User: A phenylalanine sits beside a proline in a loop of my target, the Plasmid stabilization system protein from Halobacteria. What does a nanobody need to bind there?

Target: MPSSDDWTWAFTSQAADQFENLDAHVQDRIVSKLDEVVGSEWRDPDDFLEPLTGGPFSKLRVGQYRLACVLDRESSVLEVHRIEHRSGAYTADD

Starting nanobody: EVQLVESGGGLVQPGGSLTLSCAASGFTFSASFMAWYRQAPGKKRELVAGVFVGGLKKYMDSVKGRFTISRDNAKNSVYLQMNSLRAEDTAVYYCAALDENRVWSREYYWGQGTLVTVSS

The predicted pose of the binder on its target:
């Protein structure tokens, strides 16, 4: 992979717990998207992310889910801090 | 009631050092992103340094290598060690908190600020 050999992704412990509670099909979609973001030949991982106002988190959408992410450029890690369903009609946070 | 109480600001000569402290109460400190922001006259408030729940730290480029953020979850406190201070570091410094369980709300808690003046 010519443009992103150094990028990886990781879950925080809280995100790992959230991930483990998802259906396997959703888990597969999330992993596939994270692999695409860190493995893209043509794009910096930052190009896939939407910064949240006020920082420091950015949003990554995967189907009906949203991931709160932090790019650590010093270690080249996309760190996933939260995984939540984006059905805002059912939560106050949306 | 949420409280963030900053201390440690003051007047210091260029090249000097200060330690800022922030004592927090009224929220789950150990579940929160903790940060120092600053605002100089006529400028927008900007993130200086932050520390996430998992211990990852972020710094603005101009303070990297000079400032160190740390947290003590047992004391509900966050610190900013400022070394090699420059005139451009003059600002009001604010302690801020964001509950990482409620990231999408973007509801930060803010202290009242502590003034740092770097002058000869």
């Amino acid at each position: 992979m010519p443009s992103s050999d150094d990028w990886t992704w990781a879950f925080t412990s809280q995100a790992a717990d959230q991930f483990e509670n998802l259906d396997a099909h959703v888990q597969d979609r999330i992993v596939s998207k994270l692999d695409e973001v860190v493995g893209s030949e043509w794009r910096d991982p930052d190009d896939f992310l939407e910064p949240l106002t006020g920082g420091p988190f950015s949003k990554l959408r995967v189907g009906q889910y949203r991931l709160a992410c932090v790019l650590d450029r010093e270690s080249s890690v996309l760190e996933v801090h939260r995984i939540e369903h984006r059905s805002g009609a059912y939560t106050a946070d949306d | 009631e949420v409280q963030l109480v900053e201390s440690g600001g003051g007047l210091v000569q260029p090249g000097g050092s200060l330690t800022l402290s922030c004592a927090a109460s009224g929220f789950t400190f150990s579940a929160s992103f903790m940060a120092w922001y600053r605002q100089a006259p006529g400028k927008k408030r900007e993130l200086v340094a932050g520390v996430f729940v998992g211990g990852l730290k972020k710094y603005m480029d101009s303070v990297k290598g000079r400032f160190t953020i740390s947290r003590d979850n047992a004391k509900n406190s966050v610190y900013l060690q400022m070394n090699s201070l420059r005139a451009e570091d003059t600002a009001v410094y604010y302690c801020a908190a964001l509950d990482e369980n409620r990231v999408w709300s973007r509801e930060y808690y803010w202290g009242q600020g502590t003034l740092v003046t770097v002058s000869s």

Reply: The site spans that loop, including target Pro56 and Phe57, and the neighbouring strands. Every structure and outcome here is computed, with the predicted interface as the basis for comparison, and nothing is measured.

User: The first round changes binder Gly54, a CDR2 residue with no stable contact, to Ser. Does binding go down?

Reply: No, predicted binding goes up. The new hydroxyl hydrogen-bonds to target Glu79, probably anchoring CDR2 to that strand. This variant becomes the template, the best design so far, on which further substitutions build.

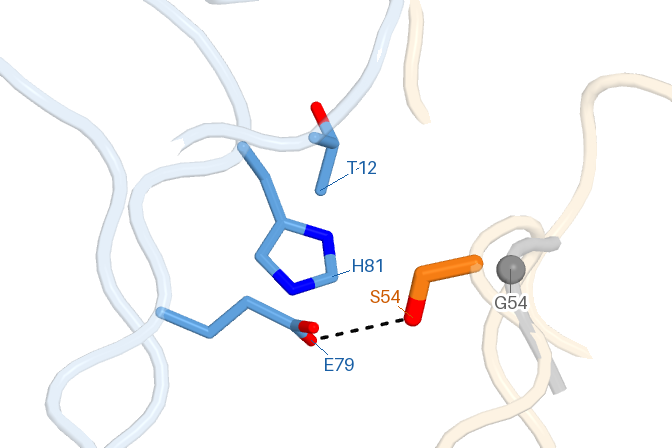
Gly54 to Ser, with the old residue gray, the new one orange, and target Thr12, Glu79 and His81 blue. Here and below, any dashes link polar atoms that lie close in one sampled model; only those that persist from model to model count as bonds in the text.

User: Binder Leu56 in CDR2 rests against target Val70 and Asp72. Does Leu56 to Asn make the binder less sticky?

Reply: Yes, it is predicted to be less sticky, so Leu stays. Asn hydrogen-bonds to target Glu79, and contacts appear elsewhere, but these apparently cannot replace the leucine's nonpolar packing.

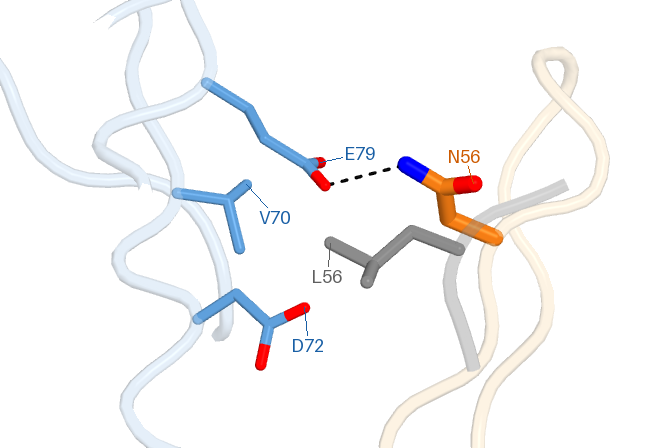
Leu56 to Asn, with target Val70, Asp72 and Glu79.

User: Binder Arg106 in CDR3 lies against target Leu52 and Thr53. Which way does binding move with Arg106 to Glu?

Reply: Neither way appreciably, by prediction, and Arg stays. Glu keeps both contacts and hydrogen-bonds to the backbone of target Thr53, suggesting that either charge fits here.

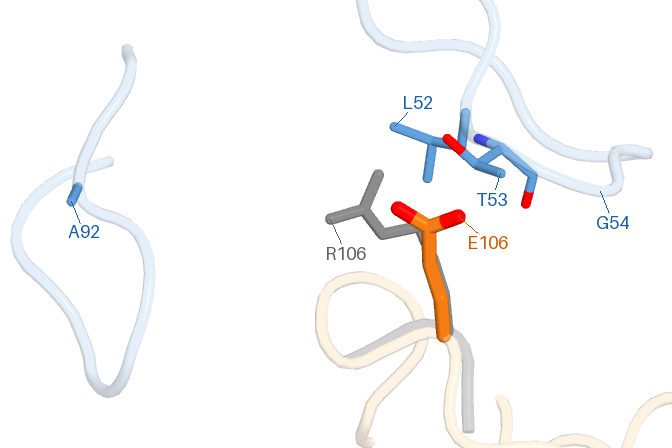
Arg106 to Glu, with target Leu52, Thr53, Gly54 and Ala92.

User: Binder Phe33 in CDR1 covers target Pro56. After Phe33 to Thr, does binding drop?

Reply: Yes, predicted binding drops, so Phe stays. Thr only grazes target Pro56 and Phe57. Despite new contacts elsewhere, losing an aromatic face against proline is the likely cost.

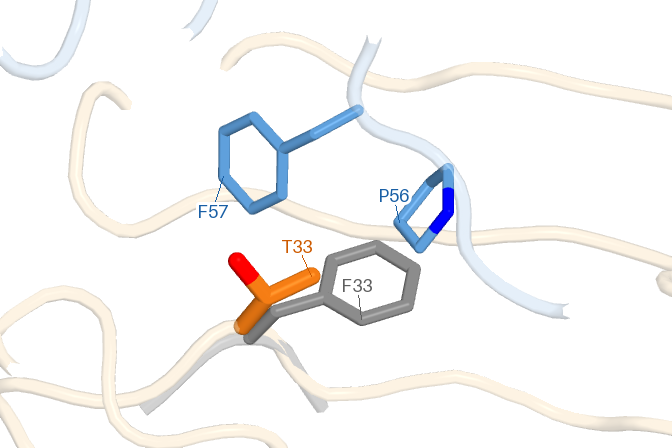
Phe33 to Thr, with target Pro56 and Phe57.

User: Binder Phe52 in CDR2 nestles among target Pro56, Phe57, Val70 and His81. Does Phe52 to Gln loosen the grip?

Reply: Yes, the predicted grip is far weaker, and the template stands. No reliable bound arrangement emerges; a polar amide presumably suits this largely nonpolar patch poorly.

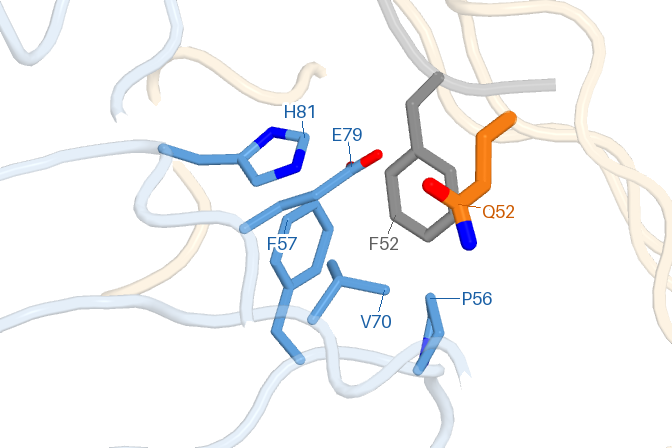
Phe52 to Gln, with target Pro56, Phe57, Val70, Glu79 and His81.

User: Binder Leu98 in CDR3 touches target Phe57. What direction does binding take with Leu98 to Gln?

Reply: Computed binding stays about level, and Leu remains. Gln merely brushes target Pro56 and Phe57, so the leucine's packing seems to contribute little.

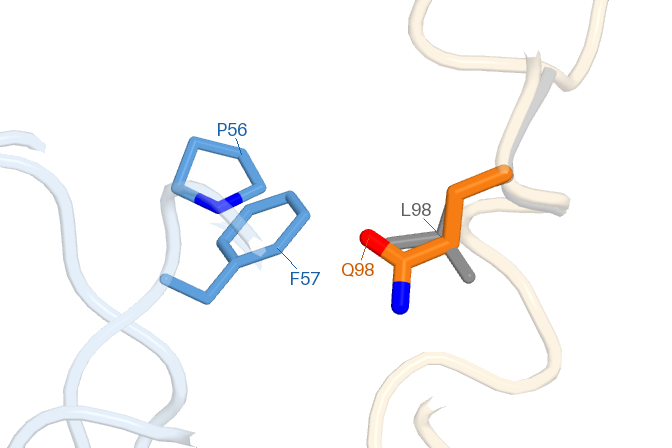
Leu98 to Gln, with target Pro56 and Phe57.

User: Back at binder Phe52, against target Pro56, Phe57, Val70 and His81, does Phe52 to Pro lower binding?

Reply: Yes, predicted binding falls steeply, so the template is unchanged. Of those four partners, Pro keeps only His81. It probably leaves the patch underfilled and may also strain the CDR2 backbone.

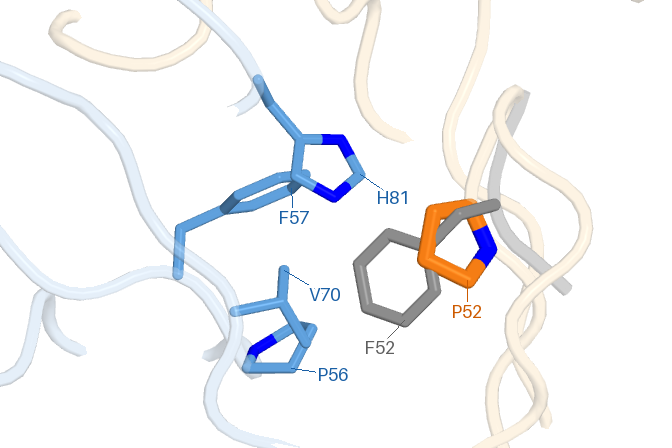
Phe52 to Pro, with target Pro56, Phe57, Val70 and His81.

User: Binder Leu98 still meets target Phe57. Is the binder less sticky with Leu98 to Phe?

Reply: No, it is modelled as about equally sticky, and Leu stays. The ring reaches target Gly55, Pro56 and Phe57. With Gln also neutral, this position appears tolerant, and extra contact brings no clear benefit.

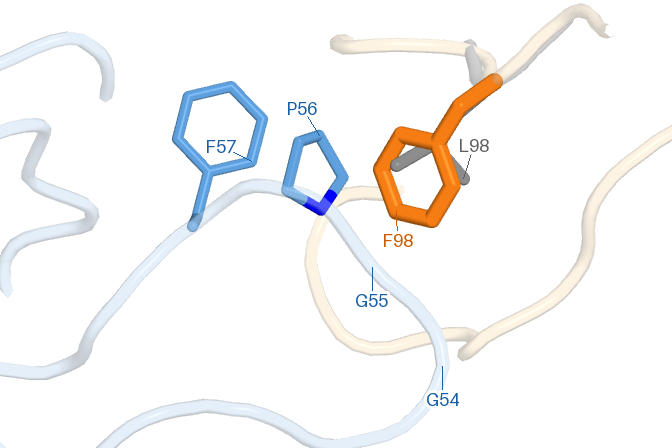
Leu98 to Phe, with target Gly54, Gly55, Pro56 and Phe57.

User: Binder Lys58 in CDR2 hydrogen-bonds to the backbone of target Leu71. Which way does Lys58 to Ile shift binding?

Reply: There is no clear predicted shift, so Lys remains. Ile gives up that bond and only skims target Pro56, which suggests the bond is dispensable in this template.

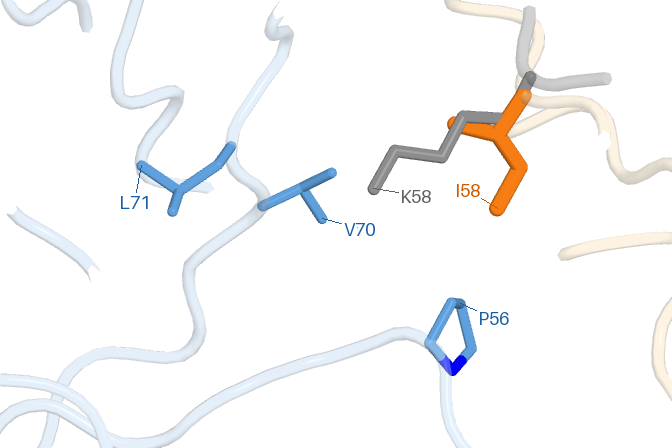
Lys58 to Ile, with target Pro56, Val70 and Leu71.

User: Binder Asn101 in CDR3 hydrogen-bonds to target Arg82. After Asn101 to Lys, does binding decline?

Reply: No, predicted binding rises, and Lys101 joins Ser54 in the template. Lys hardly touches target Arg82, so its own contacts do not explain the gain. The interface may settle differently: binder Phe33, Glu100 and Val103 gain packing against target Phe57, His81 and Ala68, respectively.

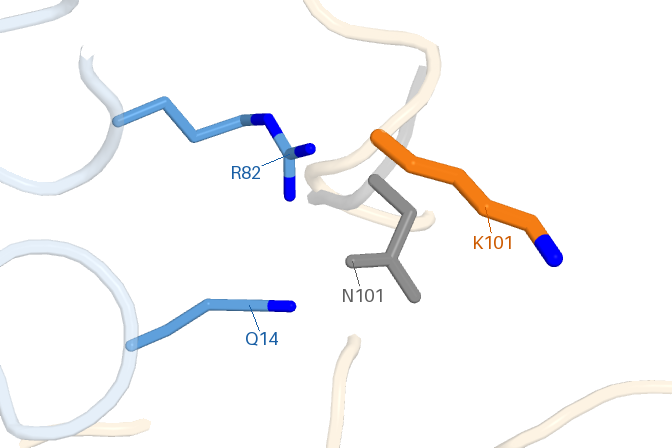
Asn101 to Lys, with target Gln14 and Arg82.

User: In this template, binder Leu56 still contacts target Val70 and Asp72. Does Leu56 to Asn reduce stickiness this round?

Reply: Yes, predicted stickiness falls sharply, and Leu stays. Asn again hydrogen-bonds to target Glu79, while binder Glu100 and Val103 lose their newly gained packing, which may account for the larger penalty.

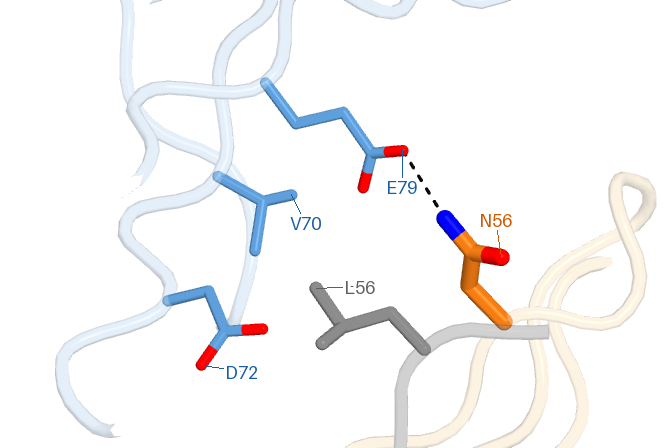
Leu56 to Asn, with target Val70, Asp72 and Glu79.

User: Binder Phe52 still sits among target Pro56, Phe57, Val70 and His81. Where does binding go with Phe52 to Leu?

Reply: Upward: predicted binding improves, and Leu enters the template. It keeps all those partners except Pro56. Binder Lys58 gains a salt bridge to target Asp72, although binder Leu56 leaves target Val70 and binder Tyr108 leaves target Gly54. Leu may fit more comfortably than Phe while supplying nonpolar reach that Gln and Pro lack.

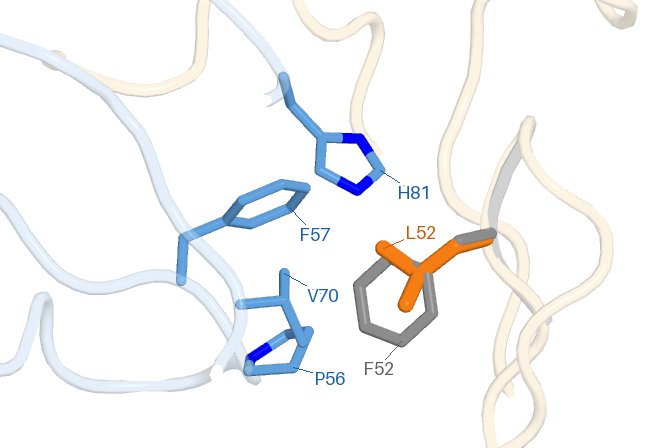
Phe52 to Leu, with target Pro56, Phe57, Val70 and His81.

User: Binder Arg106 now leans on target Leu52 alone. Does binding go down after Arg106 to Tyr?

Reply: Yes, computed binding goes down, so Arg stays. Tyr keeps that contact, but binder Lys58 and Lys64 lose their salt bridges to target Asp72 and Glu74. Since Glu is tolerated here, an indirect effect of the ring seems likelier than a need for positive charge.

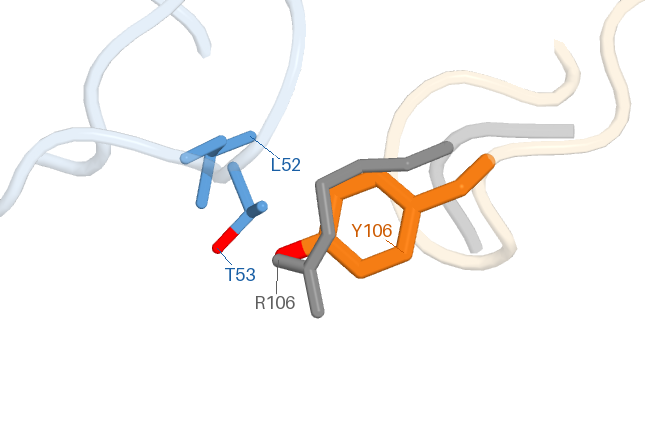
Arg106 to Tyr, with target Leu52 and Thr53.

User: Binder Lys58 now bonds to both target Asp72 and the backbone of target Leu71. Does Lys58 to Trp weaken the hold?

Reply: Yes, the predicted hold weakens, and Lys stays. Trp loses both bonds and scarcely reaches target Pro56. Ile is neutral in an earlier template lacking the salt bridge, so the cost may reflect that bridge, the ring's bulk, or both.

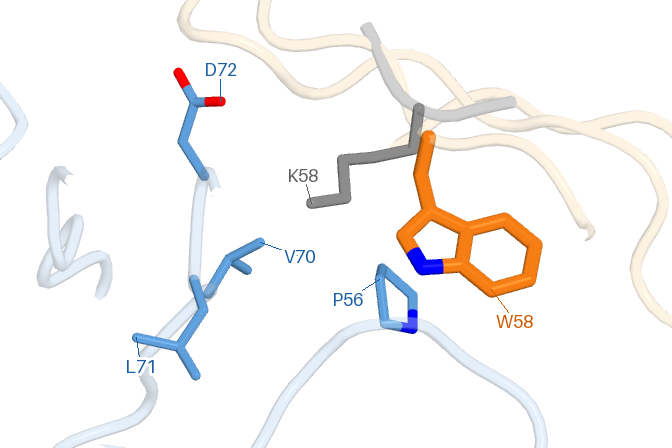
Lys58 to Trp, with target Pro56, Val70, Leu71 and Asp72.

User: Binder Val53 in CDR2 only grazes target His81. In which direction does Val53 to Gln move binding?

Reply: Far downward in the prediction, so Val stays. Gln lightly brushes target Phe57 and His81. Binder Lys58 and Lys64 lose their salt bridges, and binder Glu100 trades packing on target Phe57 for a salt bridge to target Arg82. Val may help shape the loop that positions its neighbours.

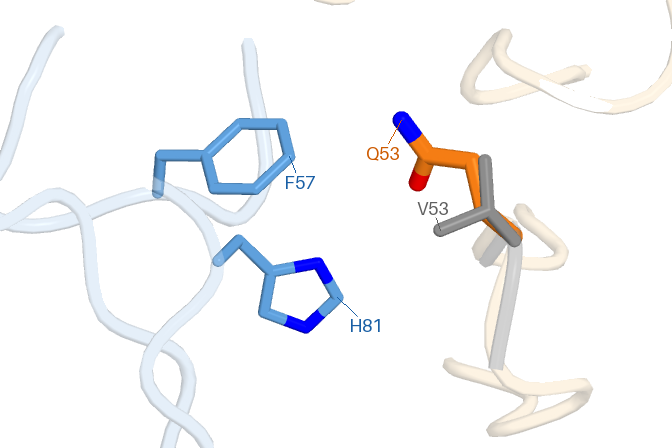
Val53 to Gln, with target Phe57 and His81.

User: Binder Ser54 hydrogen-bonds to target Glu79. Does binding fall with Ser54 to Thr?

Reply: No, predicted binding stays about level, and Ser remains. Thr keeps the bond and adds packing against the same glutamate, while binder Lys58 loses its salt bridge. The shared hydroxyl is probably what matters.

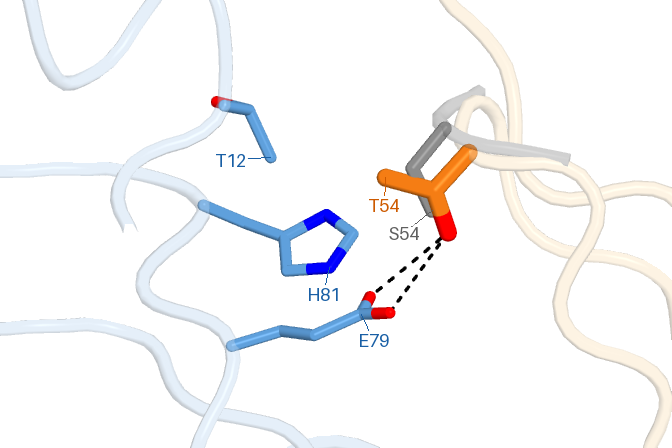
Ser54 to Thr, with target Thr12, Glu79 and His81.

User: Binder Trp104 in CDR3 lies among target Leu52, Lys59, Arg66, Leu67 and Ala68, and hydrogen-bonds to target Glu84. Is the binder less sticky with Trp104 to His?

Reply: Yes, it is predicted to be far less sticky, so Trp stays. The variant cannot be placed on the target with confidence. The smaller, more polar ring probably cannot fill the space the indole occupies.

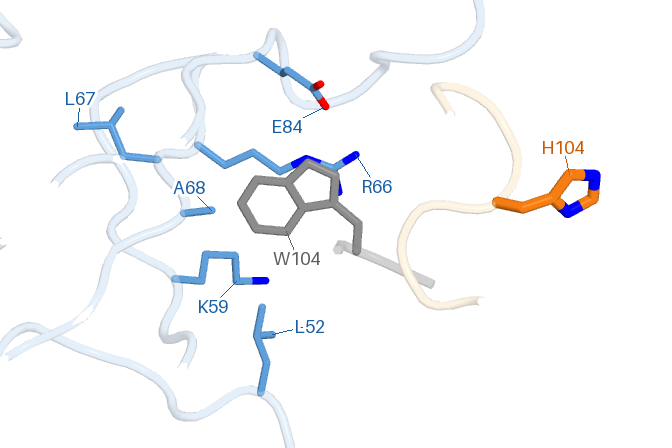
Trp104 to His, laid onto the template's pose, with target Leu52, Lys59, Arg66, Leu67, Ala68 and Glu84.

User: Which design ranks best overall?

Reply: The one combining Phe52 to Leu, Gly54 to Ser and Asn101 to Lys. It is predicted to bind far better than the start, with a confidently modelled interface.

Final nanobody: EVQLVESGGGLVQPGGSLTLSCAASGFTFSASFMAWYRQAPGKKRELVAGVLVSGLKKYMDSVKGRFTISRDNAKNSVYLQMNSLRAEDTAVYYCAALDEKRVWSREYYWGQGTLVTVSS

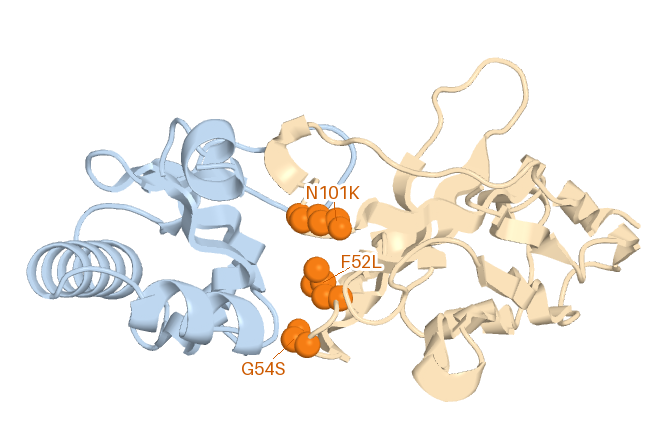
The final complex, with the target pale blue, the binder pale orange, and side chains that differ from the start as orange spheres.

User: What does this target want from a binder?

Reply: The predictions favor nonpolar packing: binder Trp104 against target Leu52 and the nearby strands, binder Phe33 over target Pro56 and Phe57, binder Leu52 among target Phe57, Val70 and His81, and binder Leu56 beside target Asp72.

Around that core, they favor a small hydroxyl side chain at binder position 54 for target Glu79, and keeping binder Lys58 and Lys64 opposite target Asp72 and Glu74. Binder Val53 and Lys101 seem to help indirectly, while position 98 is permissive.

In the binder, they disfavor Thr at 33, Gln or Pro at 52, Gln at 53, Asn at 56, His at 104, and bulky aromatics at 58 or 106.